# Recognizing a tetratricopeptide repeat protein with a minibinder

A tryptophan stands out on this target, a tetratricopeptide repeat protein from Alistipes senegalensis. Its broad indole ring projects from a helix, and several side chains of an 81-residue minibinder gather around it. Every structure and effect described here comes from computation rather than measurement.

Target sequence: MYCSLHPYDEELLKIEYNIISRQAEQEIGWAQFLKARHIAEHKREWEERLQDYYLPEEAFQEMLSWLQRAARNGVALAQYWLARLYGDKDNPYGIYDVKEAFRWLCAAEELPEAQYALARCYISGQCVDPDFERARRLQERAAAANYKDAILSFADWYSQGLYIEQDMVKAQE

Starting binder: MKNVIELLDKKVDQEDFEGFMEKFLSLDPEEVVERFSKKSEDLKKLFEQVKEDPEELRIVLKLLGEAAFRYPSESYFKNLL

Modelled complex:
Amino acid sequence: MYCSLHPYDEELLKIEYNIISRQAEQEIGWAQFLKARHIAEHKREWEERLQDYYLPEEAFQEMLSWLQRAARNGVALAQYWLARLYGDKDNPYGIYDVKEAFRWLCAAEELPEAQYALARCYISGQCVDPDFERARRLQERAAAANYKDAILSFADWYSQGLYIEQDMVKAQE
Amino acid sequence: MKNVIELLDKKVDQEDFEGFMEKFLSLDPEEVVERFSKKSEDLKKLFEQVKEDPEELRIVLKLLGEAAFRYPSESYFKNLL
Repeated sequence: MYCSLHPYDEELLKIEYNIISRQAEQEIGWAQFLKARHIAEHKREWEERLQDYYLPEEAFQEMLSWLQRAARNGVALAQYWLARLYGDKDNPYGIYDVKEAFRWLCAAEELPEAQYALARCYISGQCVDPDFERARRLQERAAAANYKDAILSFADWYSQGLYIEQDMVKAQE
Repeated sequence: MKNVIELLDKKVDQEDFEGFMEKFLSLDPEEVVERFSKKSEDLKKLFEQVKEDPEELRIVLKLLGEAAFRYPSESYFKNLL
């Protein structure tokens, strides 16, 4: 019995990988970010016990290496996701480092997601002295950019009596 | 516990994703390249490596659009669409 695989799907993946790898080696940060993402999407394996996908250790380390290079080359999305990885204490790969996470969040501050995450750092006081006024200002910036989690946080802060500016009608509406 | 893959490849509504990708890839490639190149020197370098090969350019745009849709902050792409 002849079993025909659809060859261009495999060929397309090879073409994609070759293009972004060539550019990633030239220290183009966006290419490095796209390569990290390509690894995460296409080298994941199914784990029956979890009923979910996982990234094998070798593939994770390769993906992380490219993500770190992209972050050093100033790609804000790479800096943010790297911070998410370092900031997850339940990370199965053992790379939890809250100081490194904070450092990369600061680098990515132009992103509303990073502004929201930094605000939580100033509320918790984990990496920095607590500063609720700074946290409020950061969440206001993220909400002004229509970041959903920041908008929901405003509504929750108002309903729980957390310190915020008087103009909270926006969070209610 | 969240999967590392979900942190990098957030699940999205498939119809919304397909609609975004169809619209994004129907845009004039030269105009997309120009707009991204003005917003990012890094993206400018990326496009300069592939702009002479229409097939490679389409592939790079596809990968970029897929990333853009899955990330919450799309400041690089917000004003294109």

That tryptophan is the target's Trp30. The binder's fourth and fifth helices lie against it and its surroundings, while the first helix reaches a second patch around the target's Trp81 and Leu85. Each round mutates the best design so far and is compared with it.

## Round 1. Position 46

Mutating the binder's leucine 46 to asparagine brings a large predicted loss. In the fourth helix, leucine lies against the target's Gln23, Ile28 and Ala31. Asparagine keeps the backbone hydrogen bond to Gln23 but none of the packing, and the pose shifts. A polar amide probably cannot replace leucine in this largely nonpolar niche.

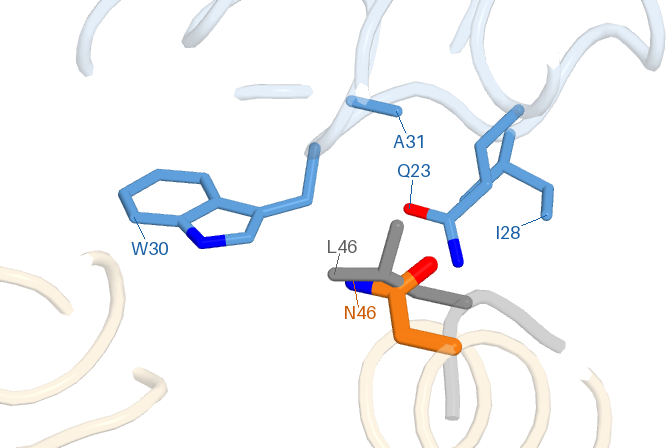
Leucine 46 to asparagine near Gln23, Ile28 and Ala31, with the old side chain gray, the new one orange and target residues blue. Dashes in these pictures mark polar contacts in a single prediction; the discussion ignores those that don't recur across predictions.

## Round 2. Positions 63, 67 and 71

With leucine 63 to isoleucine, alanine 67 to serine and tyrosine 71 to leucine, the design ranks far worse. In the fifth helix, Ile63 retains the target's Glu16, Ile20 and Leu34, and Ser67 gains a hydrogen bond to its Arg37. In the following loop, Leu71 keeps the target's Phe33 and Leu77 but loses Trp81. The pose shifts. Losing the aromatic ring may matter, though no mutation is isolated.

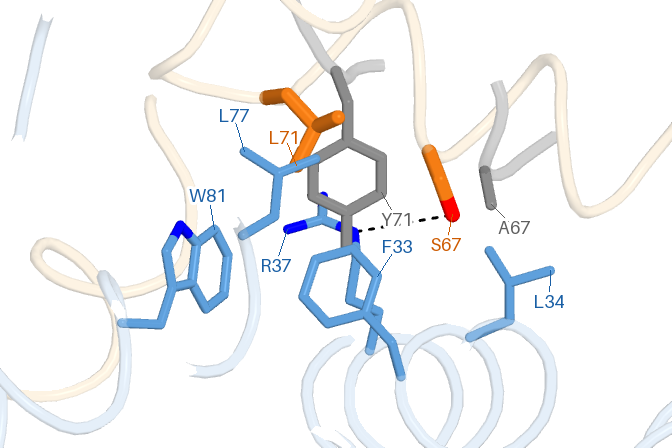
Tyrosine 71 to leucine and alanine 67 to serine beside the target's Phe33, Arg37, Leu77 and Trp81.

## Round 3. Position 11

Changing lysine 11 to glutamate leaves predicted affinity about the same. Neither side chain makes steady contact with the target from this binder loop, which likely explains why a charge reversal is tolerated. The starting design stays.

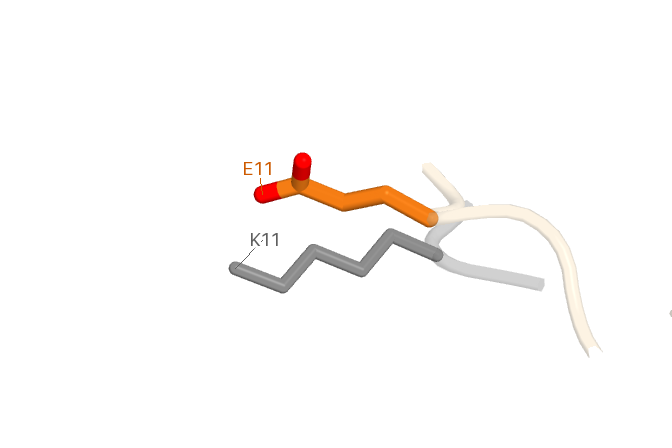
Lysine 11 to glutamate, with no target residue near enough to draw.

## Round 4. Positions 5, 50 and 59

Predicted affinity falls with isoleucine 5 to glutamate, valine 50 to methionine and isoleucine 59 to histidine. Glu5, in the first helix, trades packing on the target's Arg44, Tyr53 and Tyr54 for a salt bridge to Arg44. Met50 settles against the target's Gln23, and His59 adds Ile15 to its partners Glu16 and Ile19. The pose shifts, however, and the binder's Leu46 loses its hydrogen bond and its contact with Ala31. The cost cannot be assigned to one mutation.

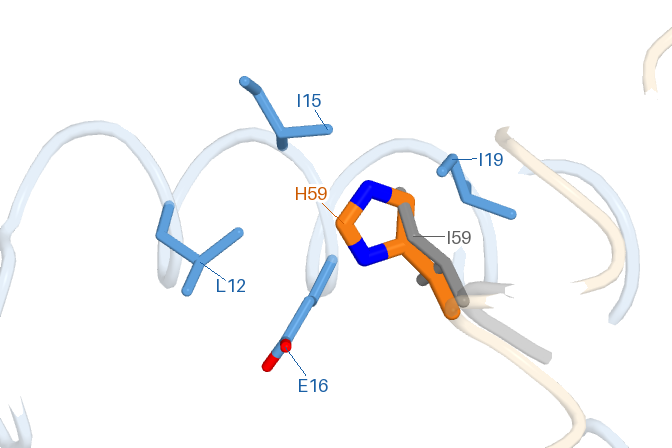
Isoleucine 59 to histidine beside the target's Ile15, Glu16 and Ile19.

## Round 5. Positions 7, 63 and 73

Together, leucine 7 to lysine, leucine 63 to tyrosine and serine 73 to asparagine rank far worse. Lys7 exchanges packing on the target's Arg84 and Leu85 for a backbone hydrogen bond to Arg84 and a salt bridge to Asp88. Asn73, in a loop, rests on the target's Pro112. Tyr63 keeps leucine's partners, but its bulk may contribute to the accompanying shift in pose.

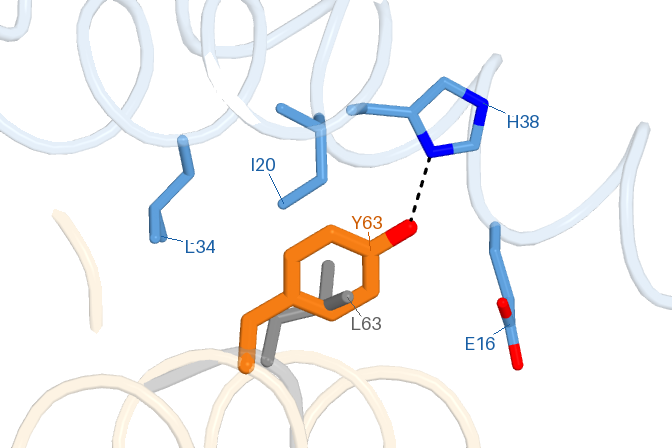
Leucine 63 to tyrosine near the target's Glu16, Ile20 and Leu34, with the old binder laid onto the new pose.

## Round 6. Positions 4, 63 and 66

A large predicted loss follows valine 4 to alanine, leucine 63 to methionine and glutamate 66 to leucine. The smaller Ala4 keeps the target's Phe60 and Tyr93 but no longer reaches Leu85, while Met63 trades Glu16 for His38. Leu66 removes a like-charge pairing with the target's Glu41 but only grazes Arg37. Poorer hydrophobic fit may outweigh that relief. Every substitution of Leu63 so far has had companions, so its own role remains uncertain.

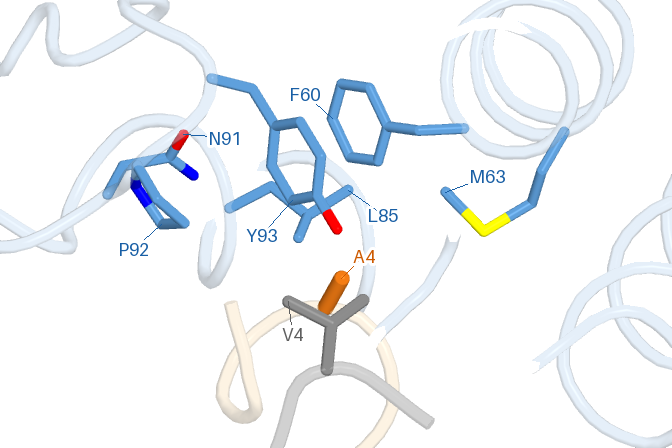
Valine 4 to alanine among the target's Phe60, Leu85 and Tyr93.

## Round 7. Position 17

Phenylalanine 17 to leucine ranks better and becomes the best design so far. Phenylalanine, in the binder's second helix, has no steady target contact, whereas leucine packs against the target's Tyr2. The binder's Glu18 and Met21 join it, and Glu22 hydrogen bonds to the Tyr2 backbone. The smaller side chain may make room for this end of the target.

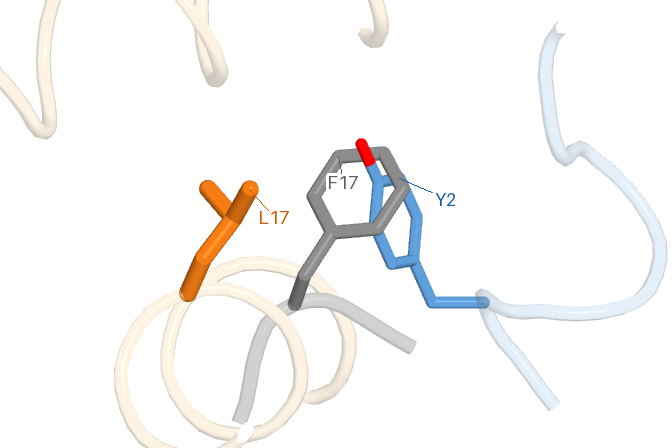
Phenylalanine 17 to leucine beside the target's Tyr2.

## Round 8. Position 7

Leucine 7 to lysine, now alone, has no appreciable effect on the ranking and is not kept. Packing against the target's Leu85 and Asp88 gives way to a backbone hydrogen bond with Arg84. This tolerance suggests that the other mutations drove the loss in round 5, although the background differs.

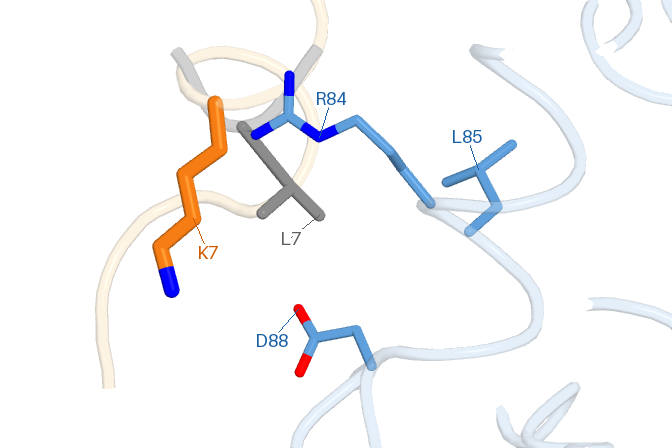
Leucine 7 to lysine near the target's Arg84, Leu85 and Asp88.

## Round 9. Position 42

Replacing aspartate 42 with isoleucine makes predicted affinity fall sharply. From the fourth helix, aspartate packs on the target's Ile28, Gly29 and Trp30 and hydrogen bonds to the backbone of the last two. Isoleucine touches Trp30 and Val75 but forms neither bond. Backbone NH groups at the start of a helix suit a carboxylate, so aspartate probably acts as a cap that a hydrocarbon cannot imitate.

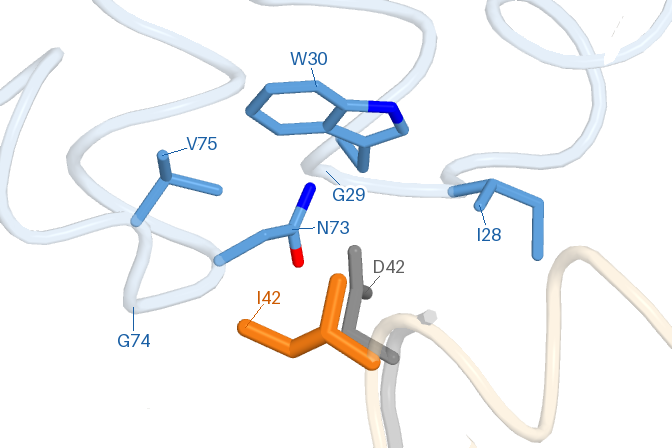
Aspartate 42 to isoleucine beside the target's Ile28, Gly29, Trp30 and Val75.

## Round 10. Position 3

The ranking holds steady with asparagine 3 to serine, and the mutation is set aside. In the binder's opening loop, asparagine now only brushes the target's Asp52 and Tyr53, and serine brushes Tyr53. There seems to be little to lose between these small polar residues.

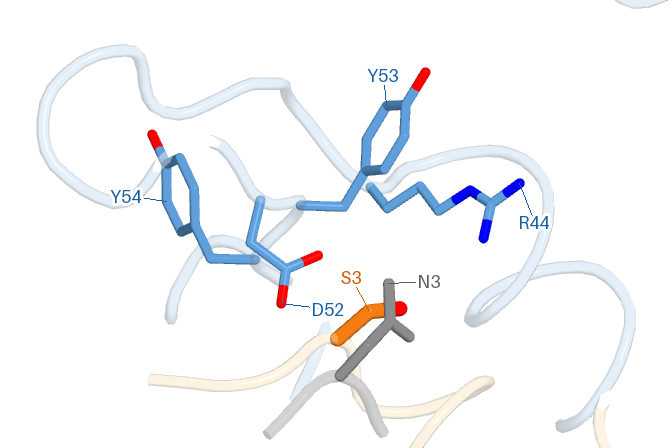
Asparagine 3 to serine near the target's Asp52 and Tyr53.

## Round 11. Position 16

Aspartate 16 to leucine yields neither a clear predicted gain nor a loss, and is not retained. Neither residue engages the target steadily from the second helix. The pose shifts, breaking the salt bridge from the binder's Asp9 to the target's Arg37 while bringing the binder's Val4 against Leu85. Such changes may offset each other.

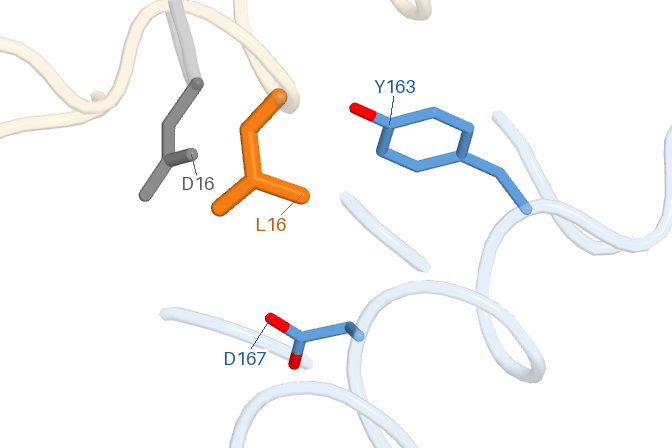
Aspartate 16 to leucine with the target's Tyr163 and Asp167, the old binder laid onto the new pose.

## Round 12. Position 60

With valine 60 to alanine, the design ranks far worse. Valine, in the fifth helix, only skims the target's Ile19 and Gln23, and alanine still skims Ile19, so direct contacts do not explain the loss. The pose shifts and the binder's Glu18 and Glu22 leave the target's Tyr2. Valine may help hold the binder's own helices in place.

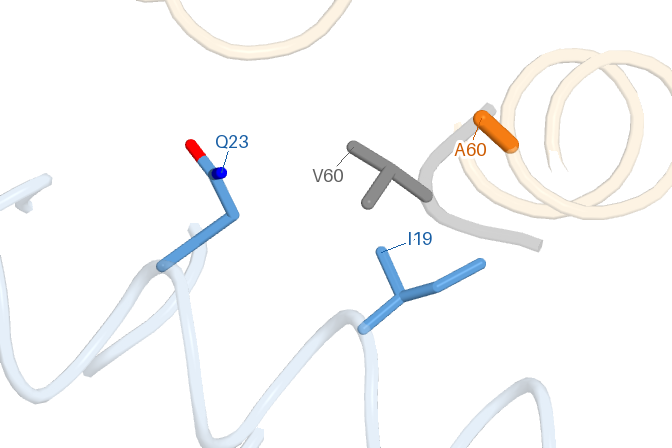
Valine 60 to alanine near the target's Ile19 and Gln23.

## Round 13. Position 49

Predicted affinity is essentially unchanged by glutamine 49 to glutamate, so glutamine stays. Glutamate preserves this fourth-helix position's packing on the target's Gln23 and hydrogen bond to Gln26, and adds a salt bridge to Arg22. The cost of drawing the charges out of water may cancel their attraction.

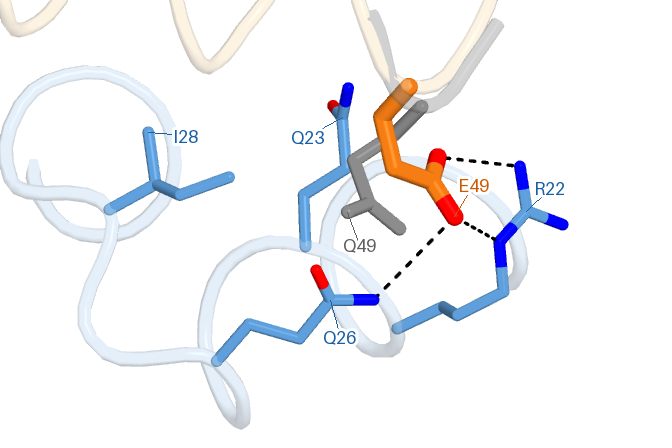
Glutamine 49 to glutamate beside the target's Arg22, Gln23 and Gln26.

## Round 14. Position 5

Isoleucine 5 to tryptophan ranks level with the best design so far and is not adopted. Isoleucine rests on the target's Arg44, while the larger indole lies against Ala40 and Leu55 instead. The site apparently has room for bulk without rewarding it.

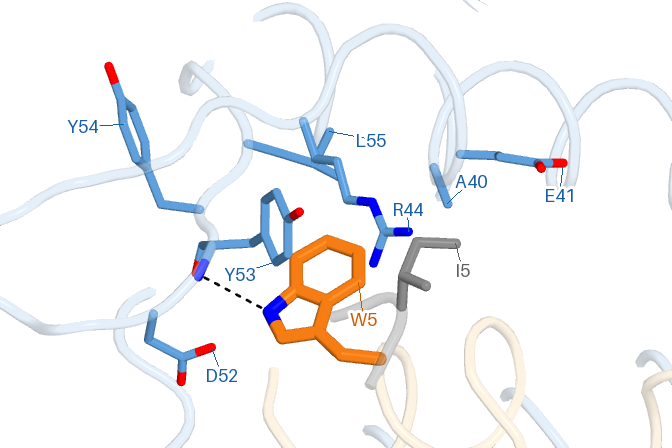
Isoleucine 5 to tryptophan near the target's Ala40, Arg44 and Leu55.

## Round 15. Positions 3, 67 and 73

Combining asparagine 3 to serine, alanine 67 to valine and serine 73 to asparagine gives a predicted gain, and all three join Leu17 in the best design so far. Ser3 now packs on the target's Tyr53. Where alanine only grazes the target's Leu34 and Arg37, Val67 presses against Trp30, Phe33 and Arg37. Asn73 trades contacts with the target's Pro112 and Glu113 for a hydrogen bond to the Ala145 backbone.

Ser3 alone makes no difference in round 10, which points toward the other two. Valine filling a hydrophobic gap is an appealing explanation, but its effect is not separated from that of Asn73.

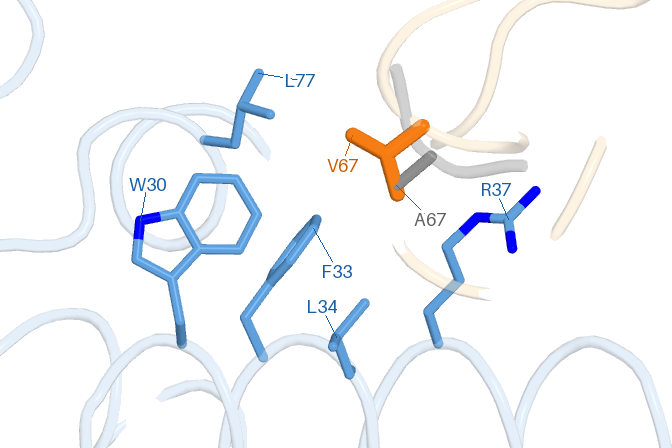
Alanine 67 to valine beside the target's Trp30, Phe33 and Arg37.

## Round 16. Position 2

Lysine 2 to glutamate causes a steep fall in predicted affinity. Lysine, in the opening loop, lies at the fringe of the target's Asp52 and Tyr53, while glutamate makes no steady contact. The pose shifts, and the binder's Lys10 loses its salt bridge to the target's Glu113. Repulsion from Asp52 is plausible, though such faint contacts leave the size of the loss unexplained.

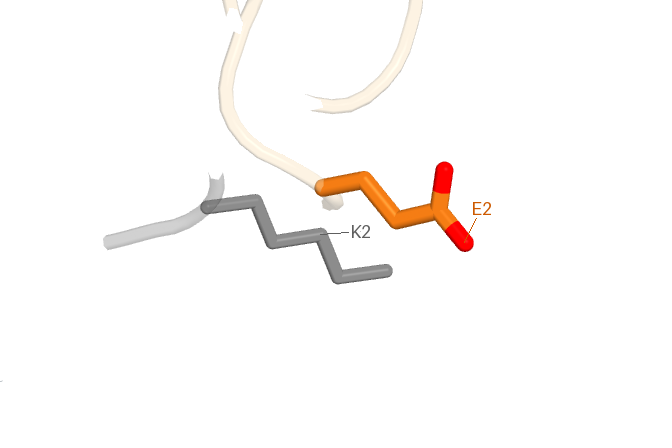
Lysine 2 to glutamate, with the old binder laid onto the new pose and no target residue near enough to draw.

## Round 17. Position 76

Tyrosine 76 to glutamine ranks worse. Both side chains pack on the target's Trp30 from the binder's last loop, and glutamine even adds a hydrogen bond to it. An aromatic ring probably covers the indole better than a narrow amide does. The binder's Leu64 also loses the target's Leu34, and the Lys10 salt bridge disappears.

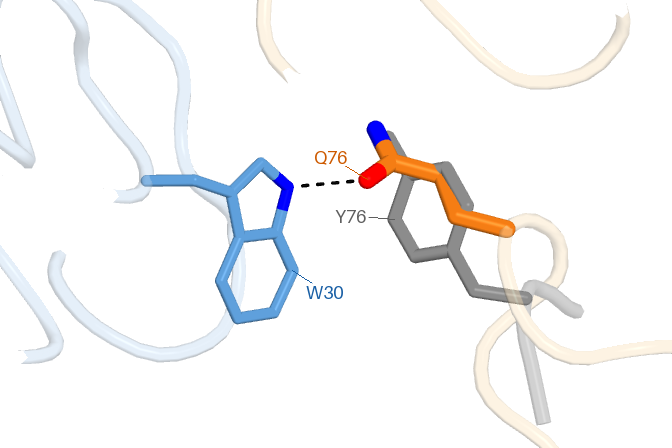
Tyrosine 76 to glutamine against the target's Trp30.

## Round 18. Position 64

Leucine 64 to methionine produces a predicted loss. Both residues touch the target's Trp30 and Leu34 from the fifth helix, but the neighboring Leu63 loses the target's Ile20, and the binder's Lys10 and Tyr71 part from Glu113. Branched leucine may brace this region better than flexible methionine.

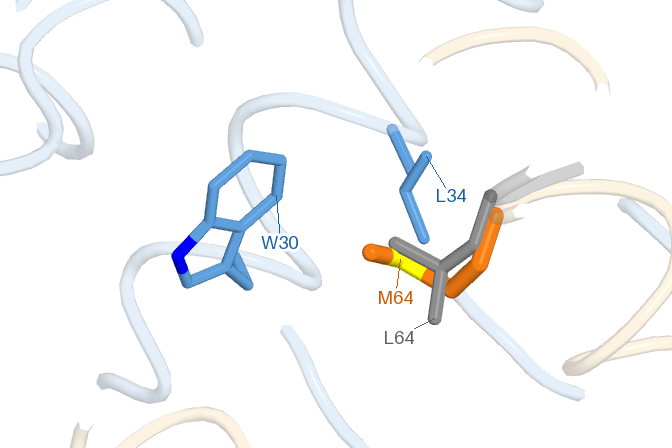
Leucine 64 to methionine beside the target's Trp30 and Leu34.

## What the target wants

The best design overall comes from round 15 and carries Ser3, Leu17, Val67 and Asn73. It ranks better than the start, and its interface is predicted with confidence.

Final binder: MKSVIELLDKKVDQEDLEGFMEKFLSLDPEEVVERFSKKSEDLKKLFEQVKEDPEELRIVLKLLGEVAFRYPNESYFKNLL

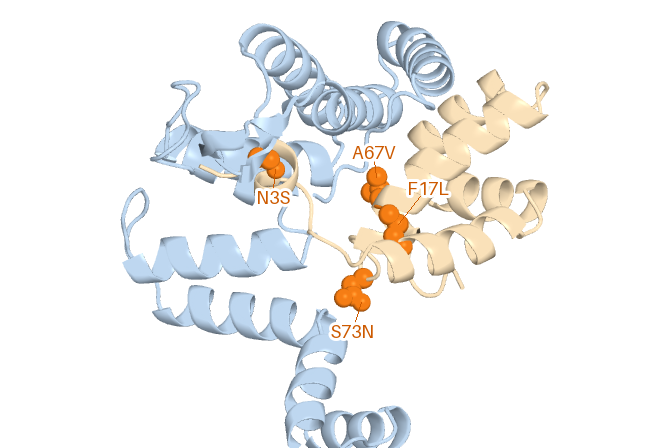
The final complex, with the target pale blue, the binder pale orange and side chains that differ from the start as orange spheres.

The predictions favor a close hydrophobic fit around the target's Trp30 and Leu34, supplied by the binder's Leu43, Leu63, Leu64, Val67, Tyr76 and Phe77. Leucine is preferred to methionine at 64, and an aromatic ring to an amide at 76. Beside this cluster, single mutations argue strongly for aspartate at 42, bonded to the target's Gly29 and Trp30 backbone, and leucine at 46, against its Ile28 and Ala31.

The binder's Val4, Leu8 and Tyr71 cover the second patch, around the target's Trp81, though none is tested alone. The models also favor Val60 and Lys2 despite their faint contacts, and Leu17 even though its contact with the target's Tyr2 does not persist in the final interface. Binder positions 3, 5, 7, 11, 16 and 49 each tolerate the single mutation tried.

The predictions discourage removing the carboxylate at 42, making 46 polar, shrinking 60 or placing a negative charge at 2. They give little reason to trade snug packing for an extra hydrogen bond or salt bridge.